# A helical minibinder on a bacterial acyl-CoA thioesterase

The starting design was a 92-residue minibinder that laid its third and fourth helices against the strands and loops of its target, a bacterial acyl-CoA thioesterase. All structures and binding outcomes here came from computation, not experiment.

Target sequence: MSENISFETTIRVRYCEVDKMGVLHHSRYLAYFEIGRTEFLRTSGFSYREFEDARLYLVIVKVSCNYKYPIRYDDVVRVITTLKRMTPAKIEHTYEIWNEDKSILHAAGESTLACVDDTGTLQRIPDFLLNLSYPSPPKSGGD

Starting binder: MSLEEELERYARRVESTDDLAEAYRILDEFIPYLVRYVAANIPSDDEDLHEIIARVLNRFLFFIVRNFDDDPGDRAFLYVHRVMNDYRRAHQ

The two are predicted to dock like this:
């Protein structure tokens, strides 16, 4: 049982994301992580406009992915994004990608984000991001 | 030894440690040395000194963020702020 805040994103795998054998390319798993964390931030009150107005950018400084079972064209997957830690210097998330009924874990991973300005200089994460109100996790077995 | 060679030598020393306090100690020693090195070897242009120090501090911040879980936040930024202010004052 995680005490951390989580968010679920549902994705249908597209034809353009798979190789000739219909298997999701390994790099696309990281894109699914990004979709999950971006939606998580958005629903938590993140203001992309405030960030853009400040000319600040969130960048990946470290990411990992363990590939357990192949994802295929037209699969529906569930990306569970969990906020592991947020400090003035970094944001850490963990990820799990499950099949639609959550019986198969396809992949698991982590990422670390930092905040930079236009020059690539690392900046303190702004208070409006540090103070986000995160939504409650979706209920298991949701109706 | 060139500026870039000096910077890389320092970075290797810092980045080879797994002790945050030691990383700060190495940086504390290097900044005054770097100021003297620049004064002796780079034509006088105060903007260049601040830019060089900022590069060193930025690389240090990325190293801290990637490699340390304990206290990765405000201490590092406060340190950077103080160092940049100290050397701005020294040129007034």
């Amino acid at each position: 049982m995680s005490e951390n805040i989580s968010f679920e994103t549902t994705i249908r795998v597209r034809y353009c994301e798979v190789d000739k054998m219909g298997v999701l390319h390994h790099s696309r798993y990281l894109a699914y992580f990004e979709i999950g964390r971006t939606e998580f931030l958005r629903t938590s009150g993140f203001s992309y406009r405030e960030f853009e107005d400040a000319r600040l950018y969130l960048v990946i400084v470290k990411v990992s992915c363990n590939y357990k079972y192949p994802i295929r064209y037209d699969d529906v997957v569930r990306v569970i994004t969990t906020l592991k830690r947020m400090t003035p210097a970094k944001i850490e998330h963990t990820y799990e990608i499950w099949n639609e009924d959550k019986s198969i874990l396809h992949a698991a991973g982590e990422s670390t984000l930092a905040c930079v300005d236009d020059t690539g200089t690392l900046q303190r994460i702004p208070d409006f991001l540090l103070n986000l109100s995160y939504p409650s996790p979706p209920k298991s077995g949701g109706d | 030894m060139s500026l870039e060679e000096e910077l890389e030598r320092y970075a290797r020393r810092v980045e080879s440690t797994d002790d945050l306090a030691e990383a700060y100690r190495i940086l504390d020693e290097f900044i005054p040395y770097l100021v003297r090195y620049v004064a002796a070897n780079i034509p006088s242009d105060d903007e260049d000194l601040h830019e060089i120090i900022a590069r060193v501090l930025n690389r240090f911040l990325f190293f801290i963020v990637r490699n340390f879980d304990d206290d990765p936040g405000d201490r590092a930024f406060l340190y950077v702020h103080r160092v940049m202010n100290d050397y701005r004052r020294a040129h007034q």

On binder helix 3, Leu61 and Phe62 converged on target Leu122, while Asn58 hydrogen-bonded to the backbone of the same target loop. Binder Val65 and Phe68 made backbone hydrogen bonds to target Lys90. On helix 4, Phe77 also reached target Leu122, and Asp74 formed a salt bridge with target Arg124.

## L61G, F62M, F68W and P72S

The first candidate combined L61G, F62M, F68W and P72S. Binder Leu61 and Phe62 had shared target Leu122, with Phe62 also covering target Val61 and Val116. Carrying these substitutions, the modelled complex appeared less stable than the starting design. Gly61 scarcely reached the target and Met62 kept only target Leu122, suggesting that too much hydrophobic packing had been lost.

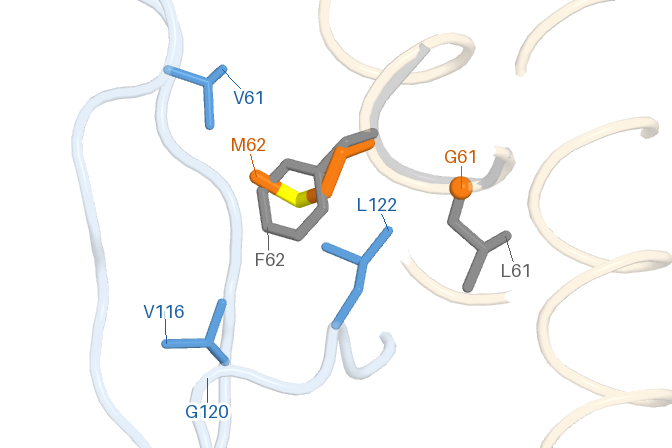
F62M and L61G near target Val61, Val116 and Leu122, with old side chains gray, new ones orange and target residues blue. Each close-up shows one of several predicted models, with close polar atoms joined by dashes; the description keeps to bonds found in a majority of the models.

## G73K and D74I

On helix 4, G73K replaced a glycine that grazed target Pro88 and Ala89, and D74I replaced the partner of target Arg124. Here the pair sharply lowered predicted binding, leaving no reliable pose. Crowding by the lysine or loss of the salt bridge could have been responsible.

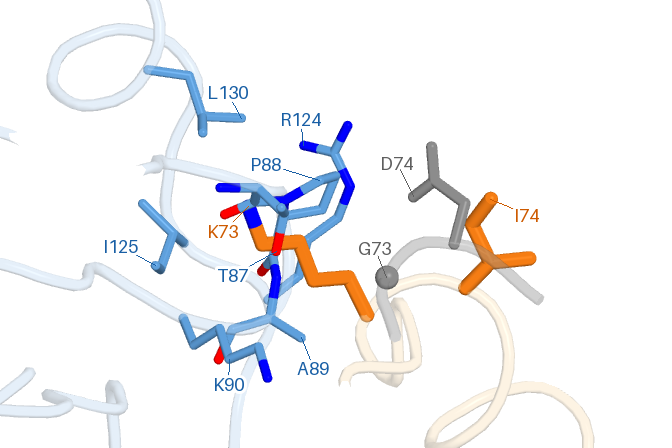
G73K and D74I laid onto the earlier pose, near target Pro88, Ala89 and Arg124.

## N58M and F68T

N58M altered the residue bonded to the backbone of target Gly120 and Leu122, and F68T the loop residue bonded to target Lys90. Predicted engagement of the target waned steeply, and the binder could not be placed with confidence. Methionine cannot reproduce an amide's hydrogen bonds, a plausible cause, although F68T may have contributed.

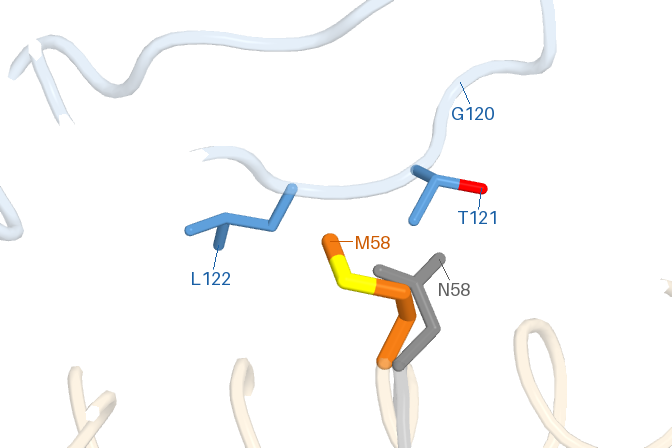
N58M laid onto the earlier pose, near target Gly120, Thr121 and Leu122.

## F62L, R66Y, F68H and D69F

F62L and R66Y changed two residues resting on target Val61, while F68H and D69F changed the binder loop beside target Lys90 and Glu92. Carrying all four, the modelled complex appeared far less stable than the running best. No dependable pose emerged to show why.

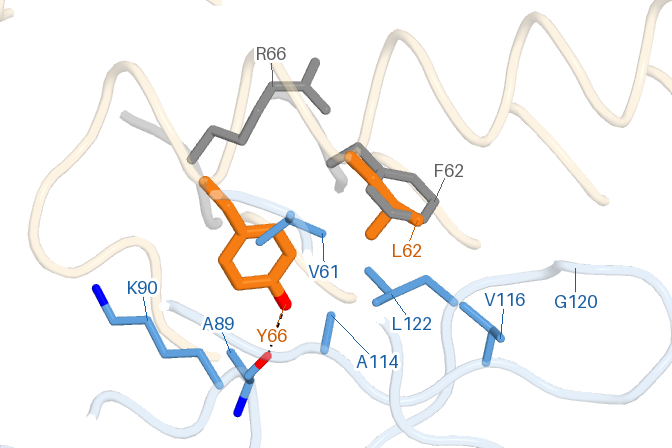
R66Y and F62L with target Val61, Lys90, Val116 and Leu122.

## V56T and R66Q

On helix 3, V56T changed a residue without lasting target contact, and R66Q an arginine lying against target Val61. Here the substitutions raised predicted binding, and both were carried forward.

Binder Gln66 kept that packing, hydrogen-bonded to the backbone of target Val61 and added a backbone hydrogen bond with target Lys62. An amide suits exposed strand backbone, which may explain the gain, though neither substitution was tested alone. The pose also shifted: binder Asp74 left target Arg124 for Arg85 and Thr87, and binder Asp71 paired with target Arg85 too.

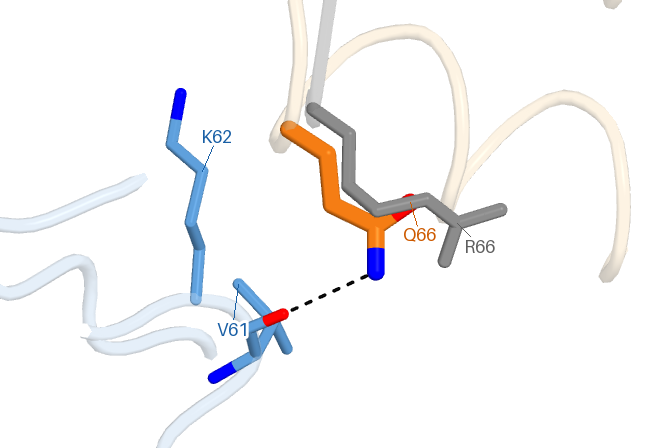
R66Q beside target Val61 and Lys62.

## L61F and L78I

L61F enlarged the residue on target Leu122, and L78I reshaped one now touching target Pro88. Predicted engagement by this candidate waned. Binder Phe61 additionally reached target Ala89 and Ala114, but Ile78 lost steady contact, Phe62 left target Leu122, and Val65 lost its bond to target Lys90. The larger ring may have displaced its neighbours.

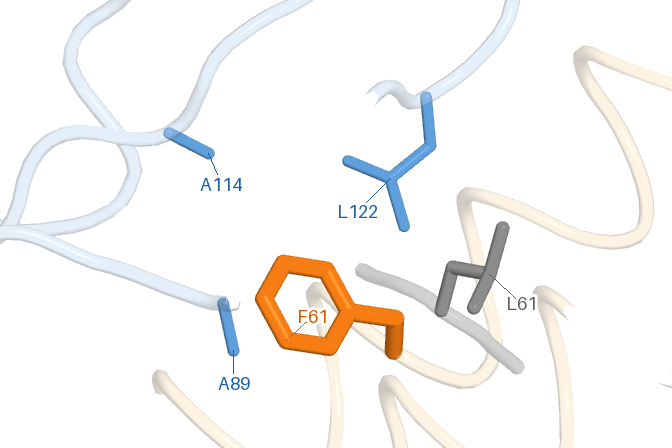
L61F with target Ala89, Ala114 and Leu122.

## F62S, F68V, D69K and F77H

F62S and F77H replaced two rings on target Leu122. In the binder loop, F68V accompanied D69K, which reversed a charge lying between target Lys90 and Glu92. With these changes, the modelled complex appeared much less stable than the running best and had no trustworthy pose. Making two hydrophobic contacts polar probably contributed.

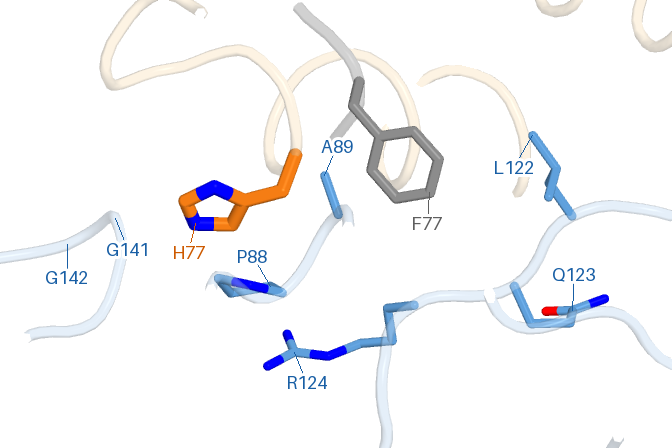
F77H laid onto the earlier pose, near target Ala89, Leu122, Gln123 and Arg124.

## L61A and H81V

L61A shortened the side chain on target Leu122, and H81V replaced a helix 4 histidine hydrogen-bonded to target Gln123. Here the pair raised predicted binding and became part of the running best.

Binder Ala61 and Val81 both still touched their partners, although the hydrogen bond was gone. Binder Val65 gained contact with target Lys90, and Leu78 took over from Phe77 against target Arg124. Smaller nonpolar side chains may have let the helices settle more comfortably.

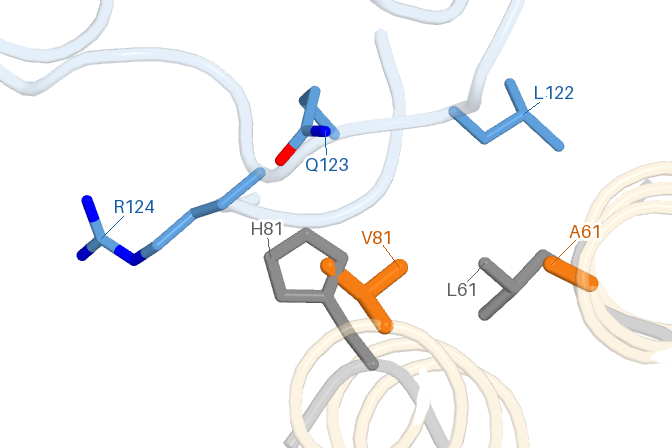
H81V and L61A with target Leu122, Gln123 and Arg124.

## N58G, F68Y, D71K and F77L

N58G removed the amide holding the target's Gly120 loop, F68Y altered the binder loop, D71K reversed the charge facing target Arg85, and F77L replaced the ring on target Ala89 and Leu122. Predicted engagement fell markedly. Binder Gly58 and Lys71 made no lasting contacts, Leu77 kept only target Ala89, and Tyr68 preserved the backbone bond. The three losses probably compounded one another.

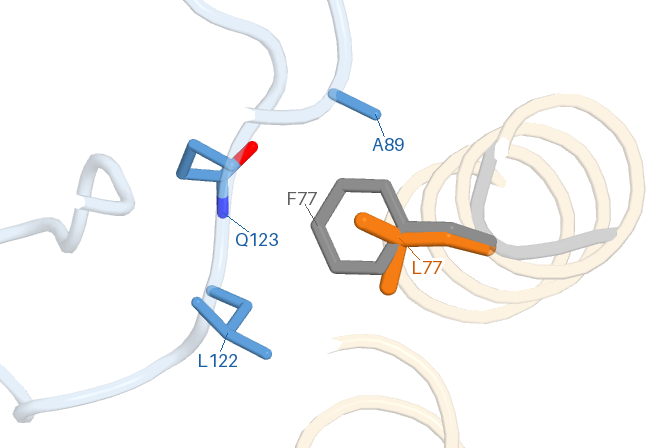
F77L with target Ala89, Leu122 and Gln123.

## F62V and Q66I

F62V and Q66I changed two helix 3 residues touching target Val61. Carrying them, the modelled complex appeared less stable than the running best. Binder Val62 no longer reached that valine, Ile66 could not hydrogen-bond to it, and Asn58 lost its bond to target Gly120. Both reach and polarity seemed to matter.

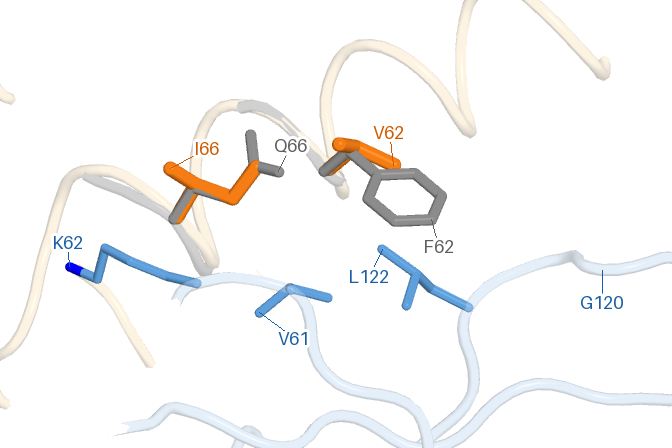
Q66I and F62V with target Val61, Lys62, Gly120 and Leu122.

## A61L, D71L, F77N and M84Y

A61L and F77N changed contacts with target Leu122, D71L removed a partner of target Arg85, and M84Y enlarged a residue on target Thr121. Here the set greatly lowered predicted binding, and the binder's placement became uncertain. Losing both a ring and a salt bridge was a possible cause.

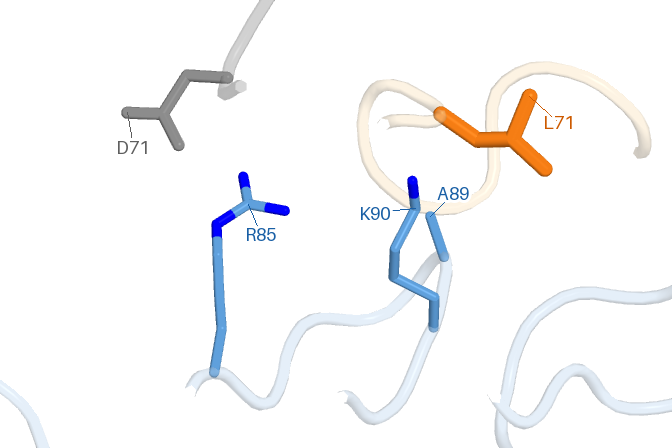
D71L laid onto the earlier pose, near target Arg85, Ala89 and Lys90.

## S16N, D70G, D71E and R82D

S16N on helix 1 and R82D on helix 4 changed residues without steady contacts, while D70G and D71E changed two partners of target Arg85. Predicted engagement intensified, and all four were carried forward.

Binder Asp82 formed a salt bridge with target Arg124, and Leu78 gained target Ala89. Binder Gly70 and Glu71 only brushed target Arg85, and Asn16 stayed out of the interface. Swapping a positive charge for a negative one near an arginine was the likeliest benefit, though it was not isolated.

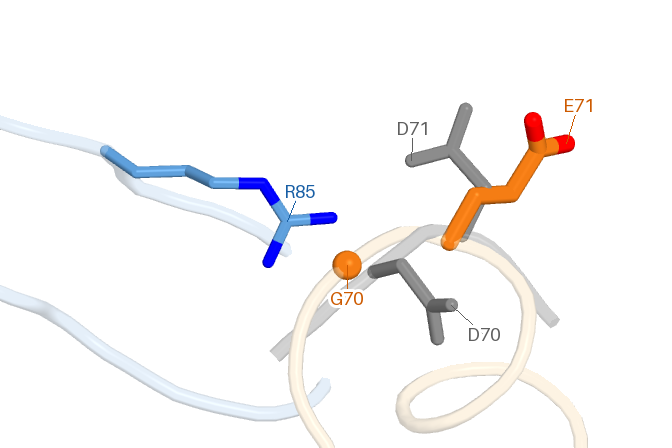
D70G and D71E beside target Arg85.

## L78I and D82E

L78I changed the leucine spanning target Pro88, Ala89 and Arg124, and D82E lengthened the acid paired with that arginine. Carrying both, the modelled complex appeared far less stable than the running best. Binder Ile78 lost target Ala89, Glu82 formed no salt bridge, and Met84 left target Leu122. Similar chemistry apparently could not make up for altered shape.

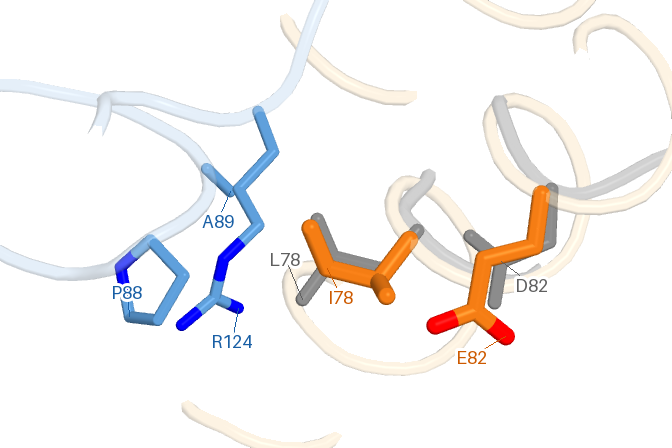
L78I and D82E with target Pro88, Ala89 and Arg124.

## A54L and F68V

A54L changed a helix 3 residue lacking steady contact, and F68V the loop residue bonded to target Lys90. Here the pair lowered predicted binding. Neither position changed its contacts, and although binder Met84 left target Leu122, the cause remained unclear.

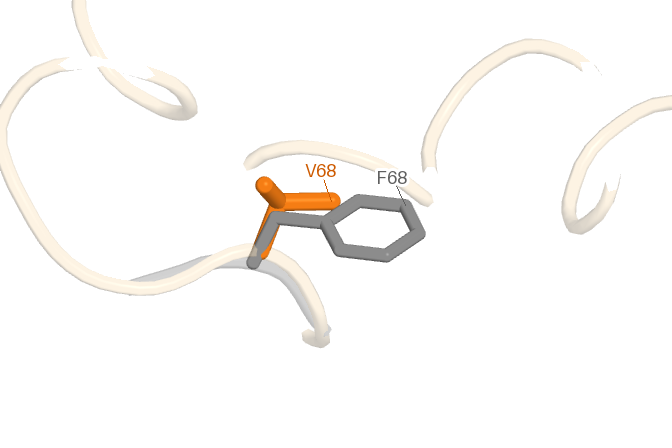
F68V, with no target residue close enough to be drawn.

## A61S and F62V

A61S and F62V altered the adjacent residues on target Leu122. Predicted engagement by this candidate waned. Binder Ser61 barely reached that leucine, Val62 again missed target Val61, and Asn58 again lost target Gly120. Binder Met84 and Arg88 also shed contacts, suggesting a looser hold along that target loop.

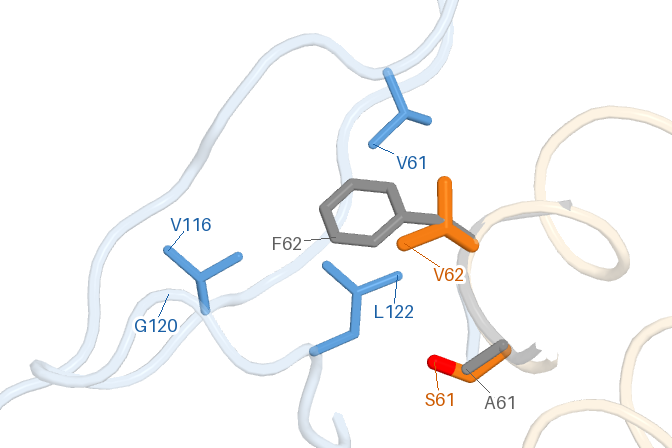
F62V and A61S with target Val61, Val116, Gly120 and Leu122.

## Q66L, D69R, F77A and V81R

Q66L removed the amide bonded to target Val61, D69R reversed the charge near target Glu92, F77A removed the ring on target Ala89 and Leu122, and V81R changed the contact with target Gln123. Carrying these, the modelled complex appeared far less stable than the running best. No reliable pose remained, but lost packing and hydrogen bonding may have outweighed any relief of charge repulsion.

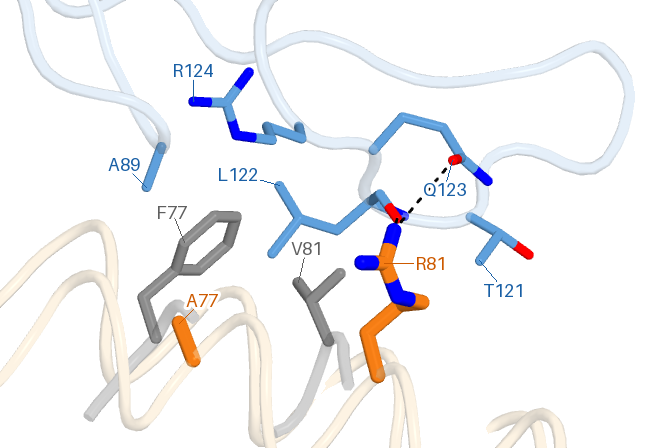
V81R and F77A with target Ala89, Leu122, Gln123 and Arg124.

## The final design

The best design was the candidate that added S16N, D70G, D71E and R82D to V56T, R66Q, L61A and H81V. It was predicted to bind far better than the start, with a confidently modelled interface.

Final binder: MSLEEELERYARRVENTDDLAEAYRILDEFIPYLVRYVAANIPSDDEDLHEIIARTLNRFAFFIVQNFDGEPGDRAFLYVVDVMNDYRRAHQ

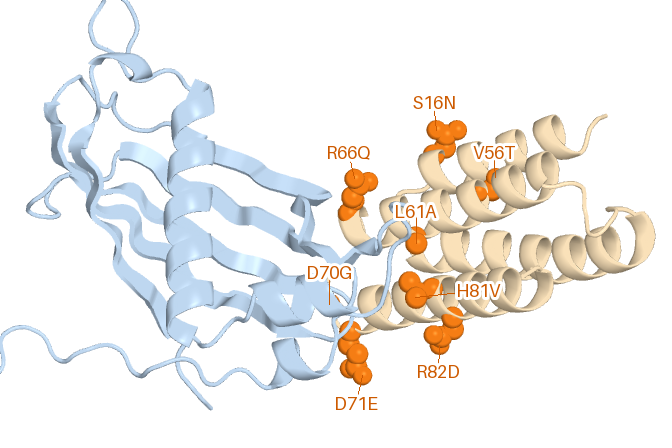
The final complex, with the target pale blue, the binder pale orange and side chains that differ from the start as orange spheres.

## What this target wants from a binder

The predictions favored hydrophobic cover over target Val61, Pro88, Ala89 and Leu122, supplied by binder Phe62, Val65, Phe77, Leu78 and Met84, with compact nonpolar residues at binder positions 61 and 81. They also favored amides at binder positions 58 and 66 to bond with target backbone, and aspartates at 74 and 82 to meet target Arg85 and Arg124.

They disfavored every candidate that replaced binder Asn58, Phe62, Phe68 or Phe77, as well as those with glycine, serine or phenylalanine at 61, isoleucine at 78 or glutamate at 82. Replacing binder Asp69 never featured in an improvement, despite its nearness to target Glu92. Because substitutions always came in groups, each of these preferences remains an inference.